Scientist: The target is a bacterial UPF0033 domain-containing protein: MKFVENVKADVTTDIVYMMCPMHLLKLEEKIKELDDGQILEIMTDYDGALEDIPGWCEKTGNEFLGMSETEDFYKFYIRKKVKQK

The starting antibody Fv is: VH: QVQLVQSGAEVKKPGASVKVSCKASGYTFTNRAIHWVRQAPGQGLEWVGWILTFNGRTFYAQKFRGRVTMTRDTSISTAYMELSRLRSDDTAVYYCARPPSGPGIRGFDYWGRGTLVTVSS VL: QAVLTQPPSVSGAPGQRVTISCTGSSSNLGGGNDGHWYQQLPGTAPKLLIYGNNKRLSGVPDRFSGSKSGTSASLAITGLQAEDEADYYCQSVESSGEVTVFGGGTQLTVL

A model of the two together, with the target as the first chain:
């Protein structure tokens, strides 16, 4: 797990209380709202996200920048993929 | 010393609304959800819904959708539950509660003392 | 009607072991969702005893234990004491994680 601090996100959202598969479905909806190269901060309480979000990033080509943890939530940072020319 | 301090008992007539407050102290208010649970006299616990205190997003039990509104004021670490179009069967003790420390933990380790709402004509 | 089914009452003598069952379905306990247990003394708010199926909250005596199997959760109390006389509730979440569900409660009487 890659840990980060002080990442500035362009969009912030949450999937708190969402579990498999709803957490990834909502992540897919939210990433579509970003422009290429923008950073999404997504907050969740779901331990399954520790594997699922990095795996989803690898599978979809979006960049997993890392995560941080508050007392009660995980914060994941994802850069929307930039199409190569 | 985590505390959830609730507003005092209320007596209401059918058709009225009630707004119960829950003031949190002893932890960072925006780090936790607040859940509302009610208990009618001699009955079991009934979940009403939750509010995420950091952004205000809510989710209500189906039974209460259209009649309940949950809000919070982060400047005074206070959550609110408002129930409208009251009926006599809304008579209950209304509790606020929060989940334990740590991500992924469900359950409620701290509860308010409860607010008795009595609905009678 | 409670989503999780508990016996309305159980009883035991001091020093005995009692168990309280909590039966759910594939949409809650059977869907991989944890069971949690509360004690409620008369006139007070519920107090969390067991969370995450089998984890005791700090300060809860080790004579309280929890387990989960399939669609059911169980609370066991060994070395039963008079002060254990209370109402007990189980709690879980529905499959999406957004909806909290409670059992109907069990009144424990210590004879």
């Amino acid at each position: 797990m890659k840990f980060v601090e002080n990442v500035k996100a362009d969009v912030t959202t949450d999937i708190v209380y969402m579990m498999c598969p709803m957490h990834l479905l909502k992540l897919e909806e939210k990433i579509k709202e970003l422009d290429d190269g923008q950073i999404l901060e997504i907050m969740t309480d779901y331990d399954g996200a520790l594997e699922d979000i990095p795996g989803w990033c690898e599978k979809t080509g979006n960049e997993f920048l890392g995560m941080s943890e508050t007392e009660d939530f995980y914060k994941f940072y994802i850069r929307k993929k930039v199409k190569q020319k | 010393q985590v505390q959830l301090v609730q507003s005092g008992a209320e007596v209401k007539k059918p058709g009225a609304s009630v707004k119960v407050s829950c003031k949190a102290s002893g932890y960072t208010f925006t780090n936790r959800a607040i859940h509302w649970v009610r208990q009618a006299p001699g009955q079991g616990l009934e979940w009403v819904g939750w509010i995420l205190t950091f952004n205000g997003r809510t989710f209500y039990a189906q039974k209460f959708r259209g009649r309940v509104t949950m809000t919070r004021d982060t400047s005074i670490s206070t959550a609110y539950m408002e129930l409208s179009r009251l009926r006599s069967d809304d008579t209950a003790v209304y509790y606020c509660a929060r989940p334990p420390s740590g991500p992924g933990i469900r359950g409620f380790d701290y509860w308010g003392r409860g607010t008795l709402v009595t609905v009678s004509s | 009607q409670a989503v999780l089914t508990q016996p309305p009452s159980v009883s035991g003598a001091p020093g005995q072991r009692v168990t309280i069952s909590c039966t759910g379905s594939s949409s809650n306990l059977g869907g991989g969702n944890d069971g949690h247990w509360y004690q409620q003394l008369p006139g007070t708010a519920p107090k969390l005893l067991i969370y995450g199926n089998n984890k005791r909250l700090s300060g809860v005596p080790d004579r309280f234990s929890g387990s989960k199997s399939g669609t059911s959760a169980s609370l066991a109390i060994t070395g039963l004491q008079a002060e254990d006389e209370a109402d007990y509730y189980c709690q879980s979440v529905e499959s999406s994680g957004e909806v909290t569900v409670f059992g109907g409660g069990t009144q424990l009487t210590v004879l």

Colleague: However believable they seem, the structures and binding effects here are all computed, not measured.

Scientist: Numbering each chain sequentially, what does heavy A33Y in CDR-H1 do?

Colleague: Predicted binding is far weaker. Heavy Ala33 sits against target Tyr17, and with tyrosine there the antibody cannot be placed reliably. The space probably cannot take a large ring. The starting design remains the incumbent.

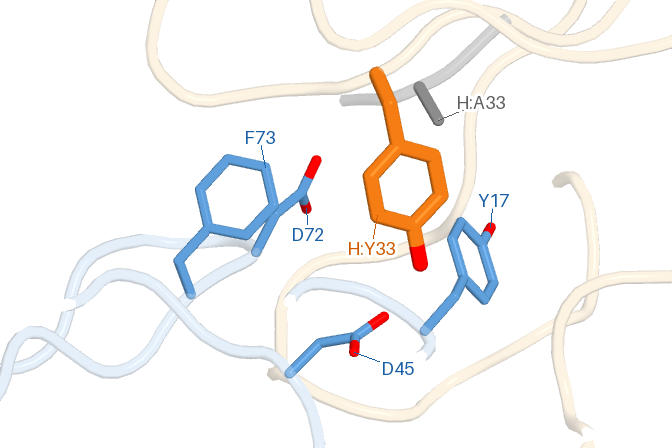
Heavy A33Y near target Tyr17, with the old side chain gray, the new one orange and target residues blue. Throughout, dashed lines are the polar contacts of just the one model drawn; a bond that most other predictions lack is treated as absent in the text.

Scientist: What about heavy P103K, in CDR-H3?

Colleague: It is predicted to bind better and becomes the incumbent. Proline rests against target Asp45, Glu69, Asp72, Phe73 and Tyr74. Lysine keeps those neighbors, adding a salt bridge to Glu69 and hydrogen bonds to the backbone of Thr70 and Glu71. A positive charge suits this acidic patch, apparently outweighing the bonds that heavy Arg32 and Gly102 lose to target Glu71.

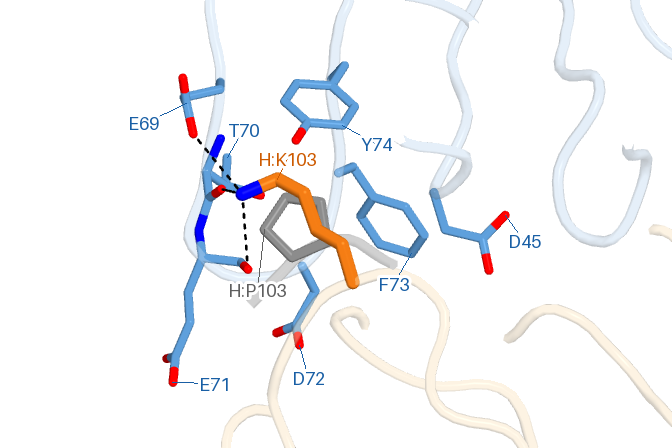
Heavy P103K among target Asp45 and Glu69 through Tyr74.

Scientist: And heavy F54Y, in CDR-H2?

Colleague: Predicted binding is about the same, so the incumbent stays. Phenylalanine touches target Asp14, Val16, Met43 and Phe73, while tyrosine keeps only Met43. The contacts don't explain why that loss costs so little.

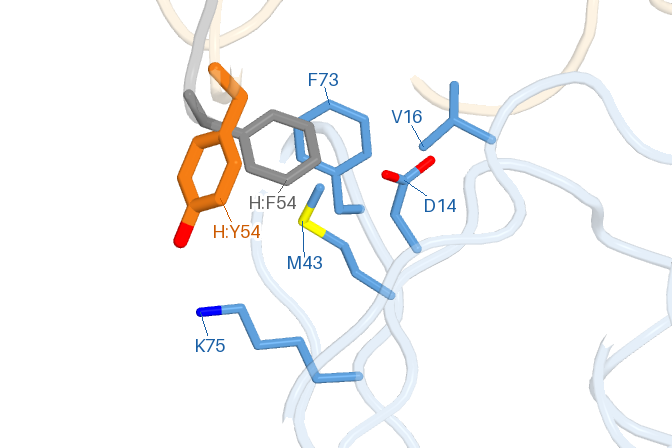
Heavy F54Y beside target Asp14, Val16, Met43 and Phe73.

Scientist: How does heavy W50F fare, in the same loop?

Colleague: This variant is a better predicted binder and takes over as incumbent. Both rings lie against target Tyr17. The smaller one may fit more comfortably, but no added contact accounts for the gain. Indeed, heavy Leu52 loses touch with that tyrosine, and light Ser96 loses its backbone hydrogen bond to target Met19.

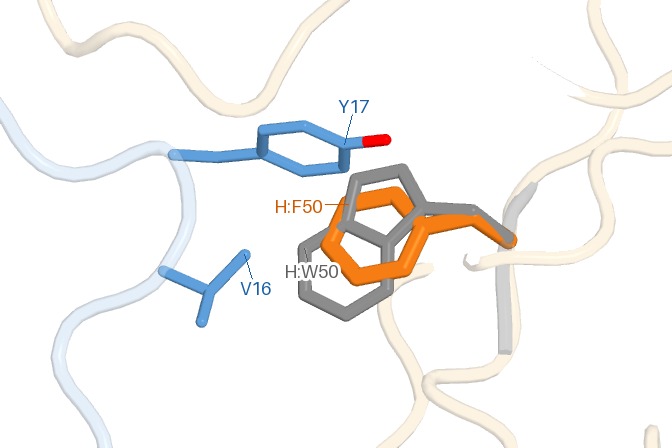
Heavy W50F with target Val16 and Tyr17.

Scientist: What happens with heavy F50S?

Colleague: It is predicted to bind far worse. Serine removes the ring that meets target Tyr17, and no dependable binding arrangement emerges. A small polar group probably cannot replace that broad nonpolar surface.

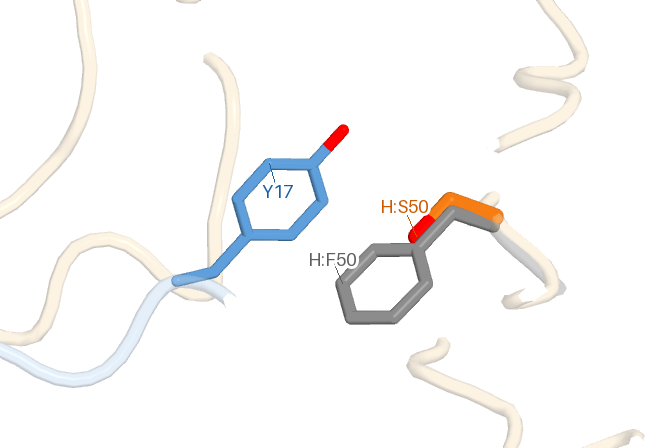
Heavy F50S near target Tyr17, with the variant laid onto the earlier design's pose.

Scientist: And heavy K103G?

Colleague: Predicted binding is much weaker, and the complex's geometry becomes uncertain. Glycine has no side chain to pair with target Glu69 or lie against Phe73 and Tyr74, and it may also loosen CDR-H3.

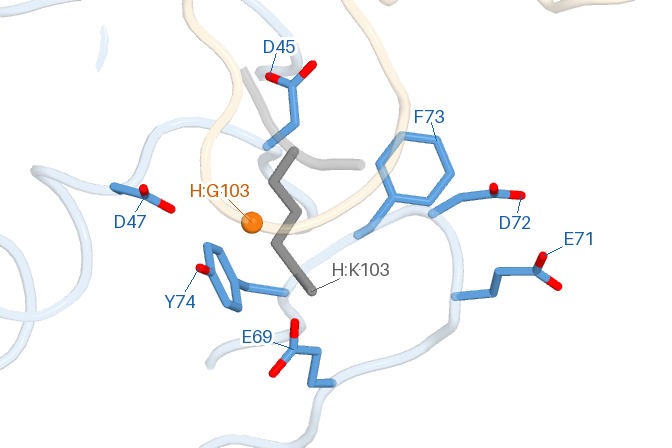
Heavy K103G with target Asp45, Glu69, Phe73 and Tyr74.

Scientist: What does heavy S101K do, also in CDR-H3?

Colleague: It leaves predicted binding essentially unchanged, and the swap is not kept. Serine only grazes target Glu71 and Asp72, whereas lysine forms a salt bridge with Glu71. The cost of shedding water and restraining a flexible side chain may cancel that attraction.

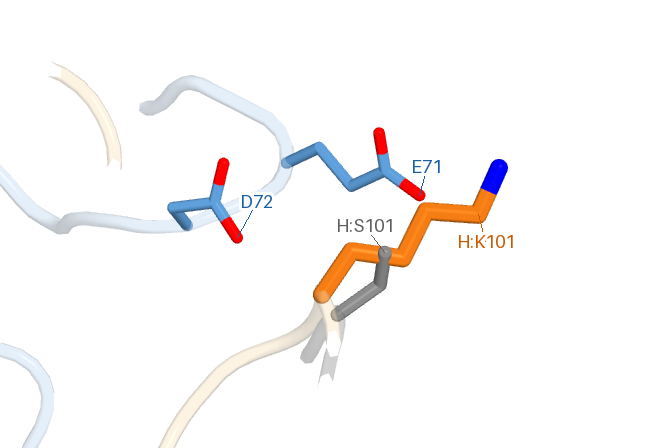
Heavy S101K beside target Glu71 and Asp72.

Scientist: How about light E98V, in CDR-L3?

Colleague: That is a much poorer predicted binder. Glutamate lies along target Tyr17 and Met18, but valine reaches only Tyr17. A short, branched side chain may fit this target loop badly.

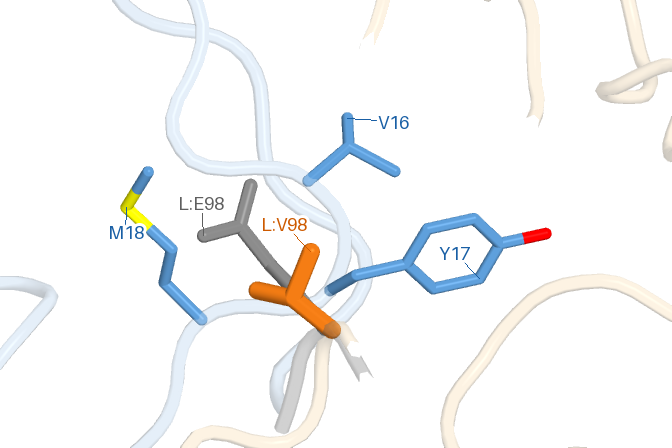
Light E98V with target Val16, Tyr17 and Met18.

Scientist: What comes of heavy F50L?

Colleague: Predicted binding is far weaker. Leucine still meets target Tyr17, and heavy Leu52 and light Val99 now touch it too, so lost contact is not the explanation. I infer that a flat aromatic face suits that tyrosine better than a branched aliphatic group.

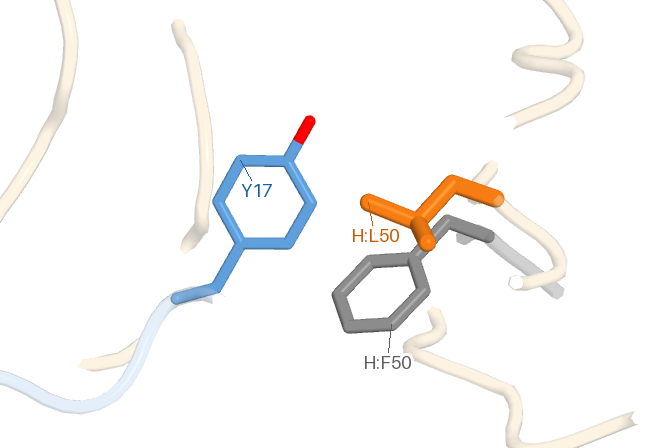
Heavy F50L next to target Tyr17.

Scientist: And light V93M, in CDR-L3?

Colleague: It is predicted to bind worse. Valine just brushes target Met19, and methionine, though longer, finds no lasting contact. So small a loss explains little, though valine may help shape its own loop.

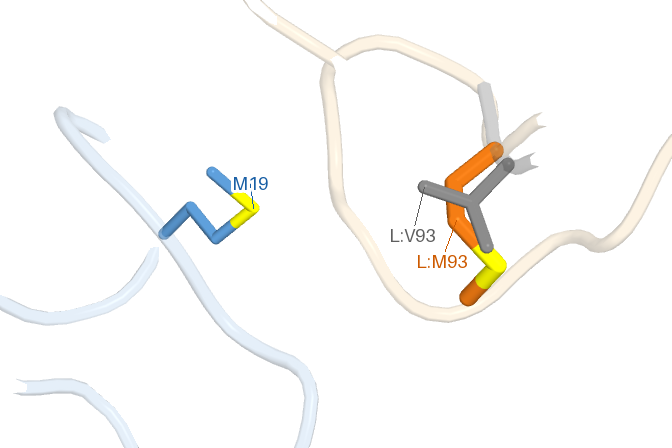
Light V93M near target Met19.

Scientist: What does heavy F54Y do now that heavy Phe50 is present?

Colleague: Predicted binding again holds about level, so phenylalanine stays. Tyrosine keeps target Met43 and gives up Asp14, Val16 and Phe73. This time it hydrogen-bonds to target Lys75, and light Ser96 regains its backbone bond to target Met19. These might compensate, but the earlier tie comes without the Lys75 bond, so either ring may simply be acceptable.

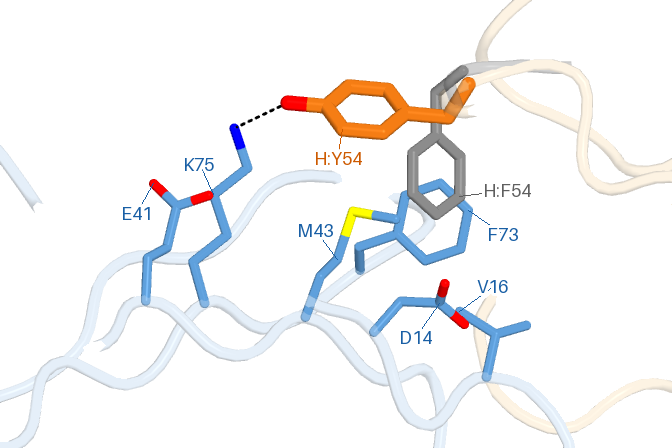
Heavy F54Y among target Asp14, Val16, Met43, Phe73 and Lys75.

Scientist: What about heavy R32K, in CDR-H1?

Colleague: Predicted binding is stronger, making this variant the incumbent. Lysine keeps arginine's salt bridge to target Asp72 and also nestles against that residue, while neighboring heavy Asn31 gains a hydrogen bond to it. The compact charged tip may let the loop settle closer.

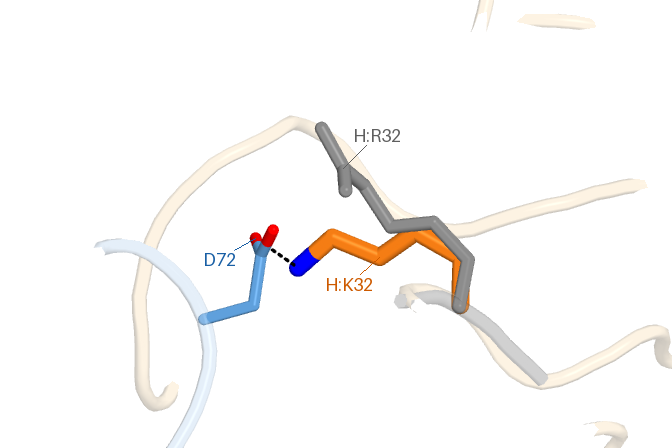
Heavy R32K beside target Asp72.

Scientist: How does light E98Y compare?

Colleague: It is a far poorer predicted binder. Like glutamate, tyrosine touches target Tyr17 and Met18. Heavy Asn31 loses its bond to target Asp72, while heavy Arg106 gains a salt bridge to target Asp45, a trade that hardly explains the drop. Taken with valine, it suggests that glutamate's charge or shape matters beyond reach.

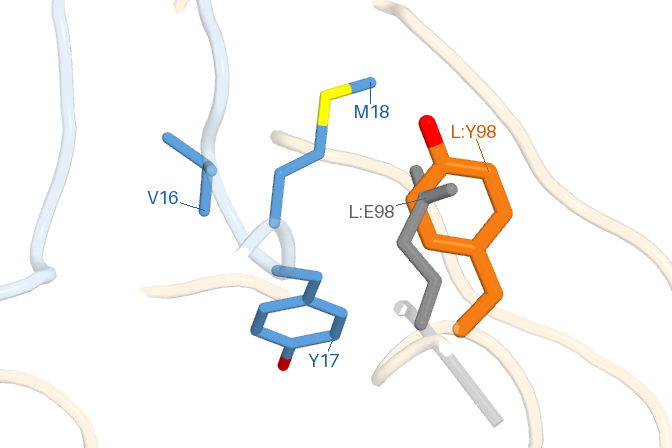
Light E98Y with target Val16, Tyr17 and Met18.

Scientist: And heavy F50S on this incumbent?

Colleague: The variant is predicted to bind worse. Serine makes no stable contact, and heavy Ala33 and His35 also stop pressing against target Tyr17. Heavy Phe59 picks up contact with that tyrosine, but this and other gains apparently cannot replace the enclosure that heavy Phe50 helps form.

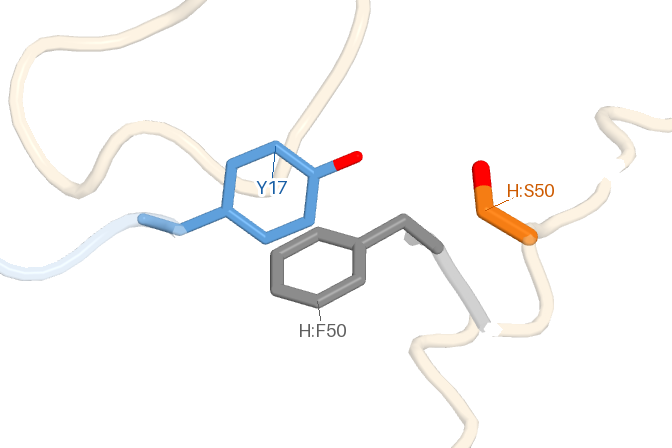
Heavy F50S near target Tyr17.

Scientist: What does heavy R106W do, in CDR-H3?

Colleague: Predicted binding is weaker. Arginine leans on target Tyr17. Tryptophan does too, also reaching Met19, Asp45 and Tyr46 and hydrogen-bonding to Asp45. However, light Glu98 loses its hold on target Tyr17 and Met18. That disruption, or the missing positive charge, may outweigh the wider footprint.

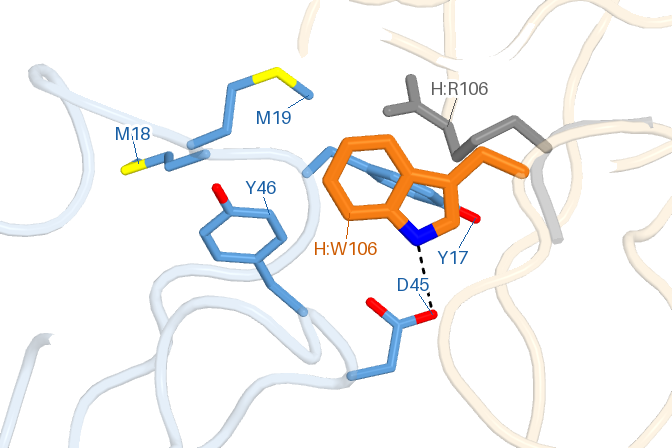
Heavy R106W among target Tyr17, Met18, Met19, Asp45 and Tyr46.

Scientist: How about heavy K103M?

Colleague: It makes a poorer predicted binder. Methionine retains much of lysine's packing, including target Phe73 and Tyr74, but lacks the salt bridge to Glu69 and the hydrogen bonds to the Thr70 and Glu71 backbone. Since the side chains are similar in bulk, this points to the value of lysine's charged tip.

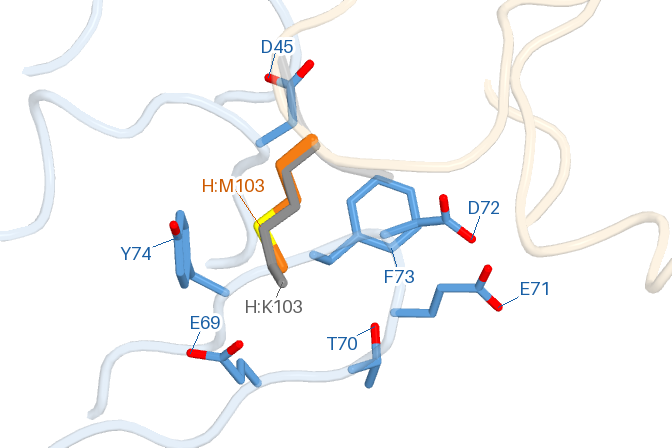
Heavy K103M with target Asp45 and Glu69 through Tyr74.

Scientist: And heavy R106Y?

Colleague: This swap is predicted to bind much worse. Tyrosine keeps the contact with target Tyr17 without tryptophan's extra reach. Light Glu98 again parts from target Tyr17 and Met18, and heavy Asn31 loses its bond to target Asp72. Both aromatic replacements remove a charge and seem to unsettle the neighboring light-chain loop.

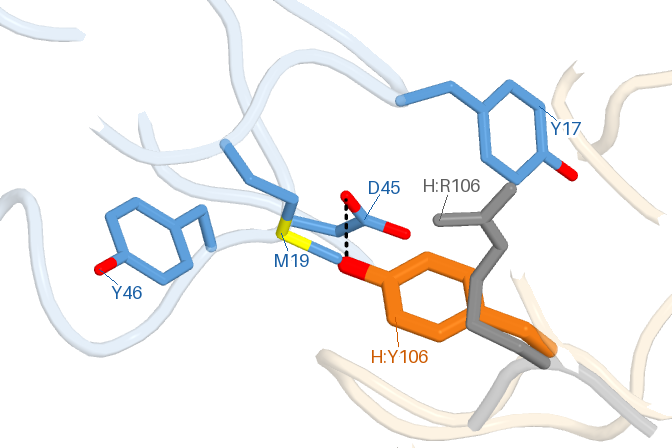
Heavy R106Y near target Tyr17, Met19, Asp45 and Tyr46.

Scientist: What happens with heavy R57K, in CDR-H2?

Colleague: Predicted binding is far weaker. Lysine preserves the salt bridge to target Asp14 but loses arginine's close packing there and its hydrogen bond to the target Val16 backbone. Arginine's broad, forked end can probably engage both at once, so matching the charge is not enough.

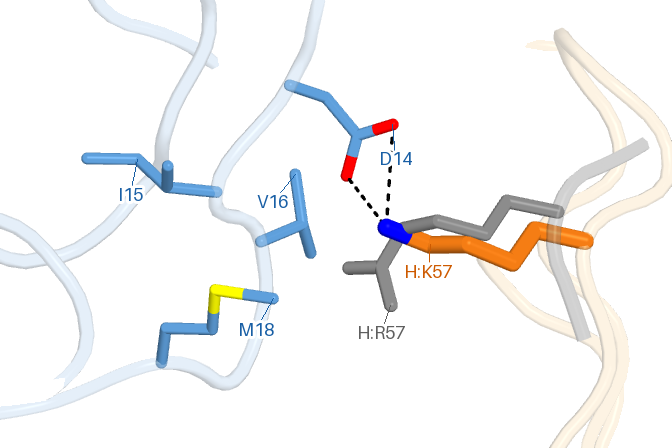
Heavy R57K beside target Asp14, Ile15, Val16 and Met18.

Scientist: Which design comes out best overall?

Colleague: The incumbent carrying heavy R32K, W50F and P103K, which is predicted to bind far better than the start and has a confidently modelled interface. Its sequence is: VH: QVQLVQSGAEVKKPGASVKVSCKASGYTFTNKAIHWVRQAPGQGLEWVGFILTFNGRTFYAQKFRGRVTMTRDTSISTAYMELSRLRSDDTAVYYCARPPSGKGIRGFDYWGRGTLVTVSS VL: QAVLTQPPSVSGAPGQRVTISCTGSSSNLGGGNDGHWYQQLPGTAPKLLIYGNNKRLSGVPDRFSGSKSGTSASLAITGLQAEDEADYYCQSVESSGEVTVFGGGTQLTVL

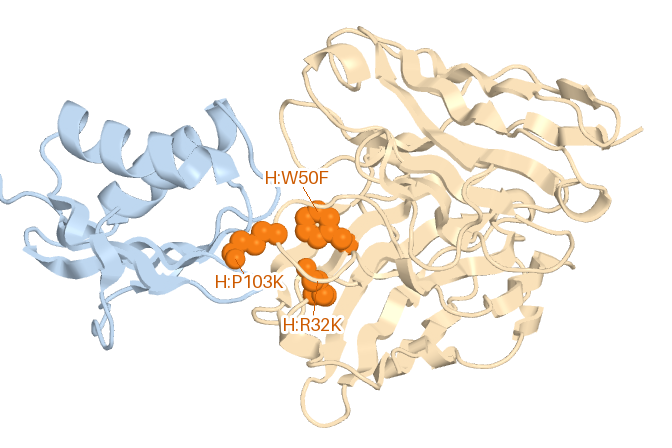
The whole final complex, with the target pale blue, the binder pale orange and side chains that differ from the start as orange spheres.

Scientist: So what does this target want from a binder?

Colleague: The predictions favor a snug enclosure for target Tyr17: small alanine at heavy 33, hydrogen-bonding heavy His35, phenylalanine at heavy 50, arginine at heavy 106 and glutamate at light 98. They also favor particular positive side chains facing the acidic residues, with heavy Lys103 at target Glu69 and the adjoining backbone, heavy Lys32 at target Asp72, and heavy Arg57 spanning target Asp14 and Val16. Heavy 54, over target Met43, accepts phenylalanine or tyrosine.

They disfavor a bulky ring at heavy 33, losing the ring at heavy 50, uncharged replacements at heavy 103 or light 98, aromatics at heavy 106, lysine at heavy 57 and methionine at light 93. An extra salt bridge or a wider footprint does not by itself make predicted binding stronger.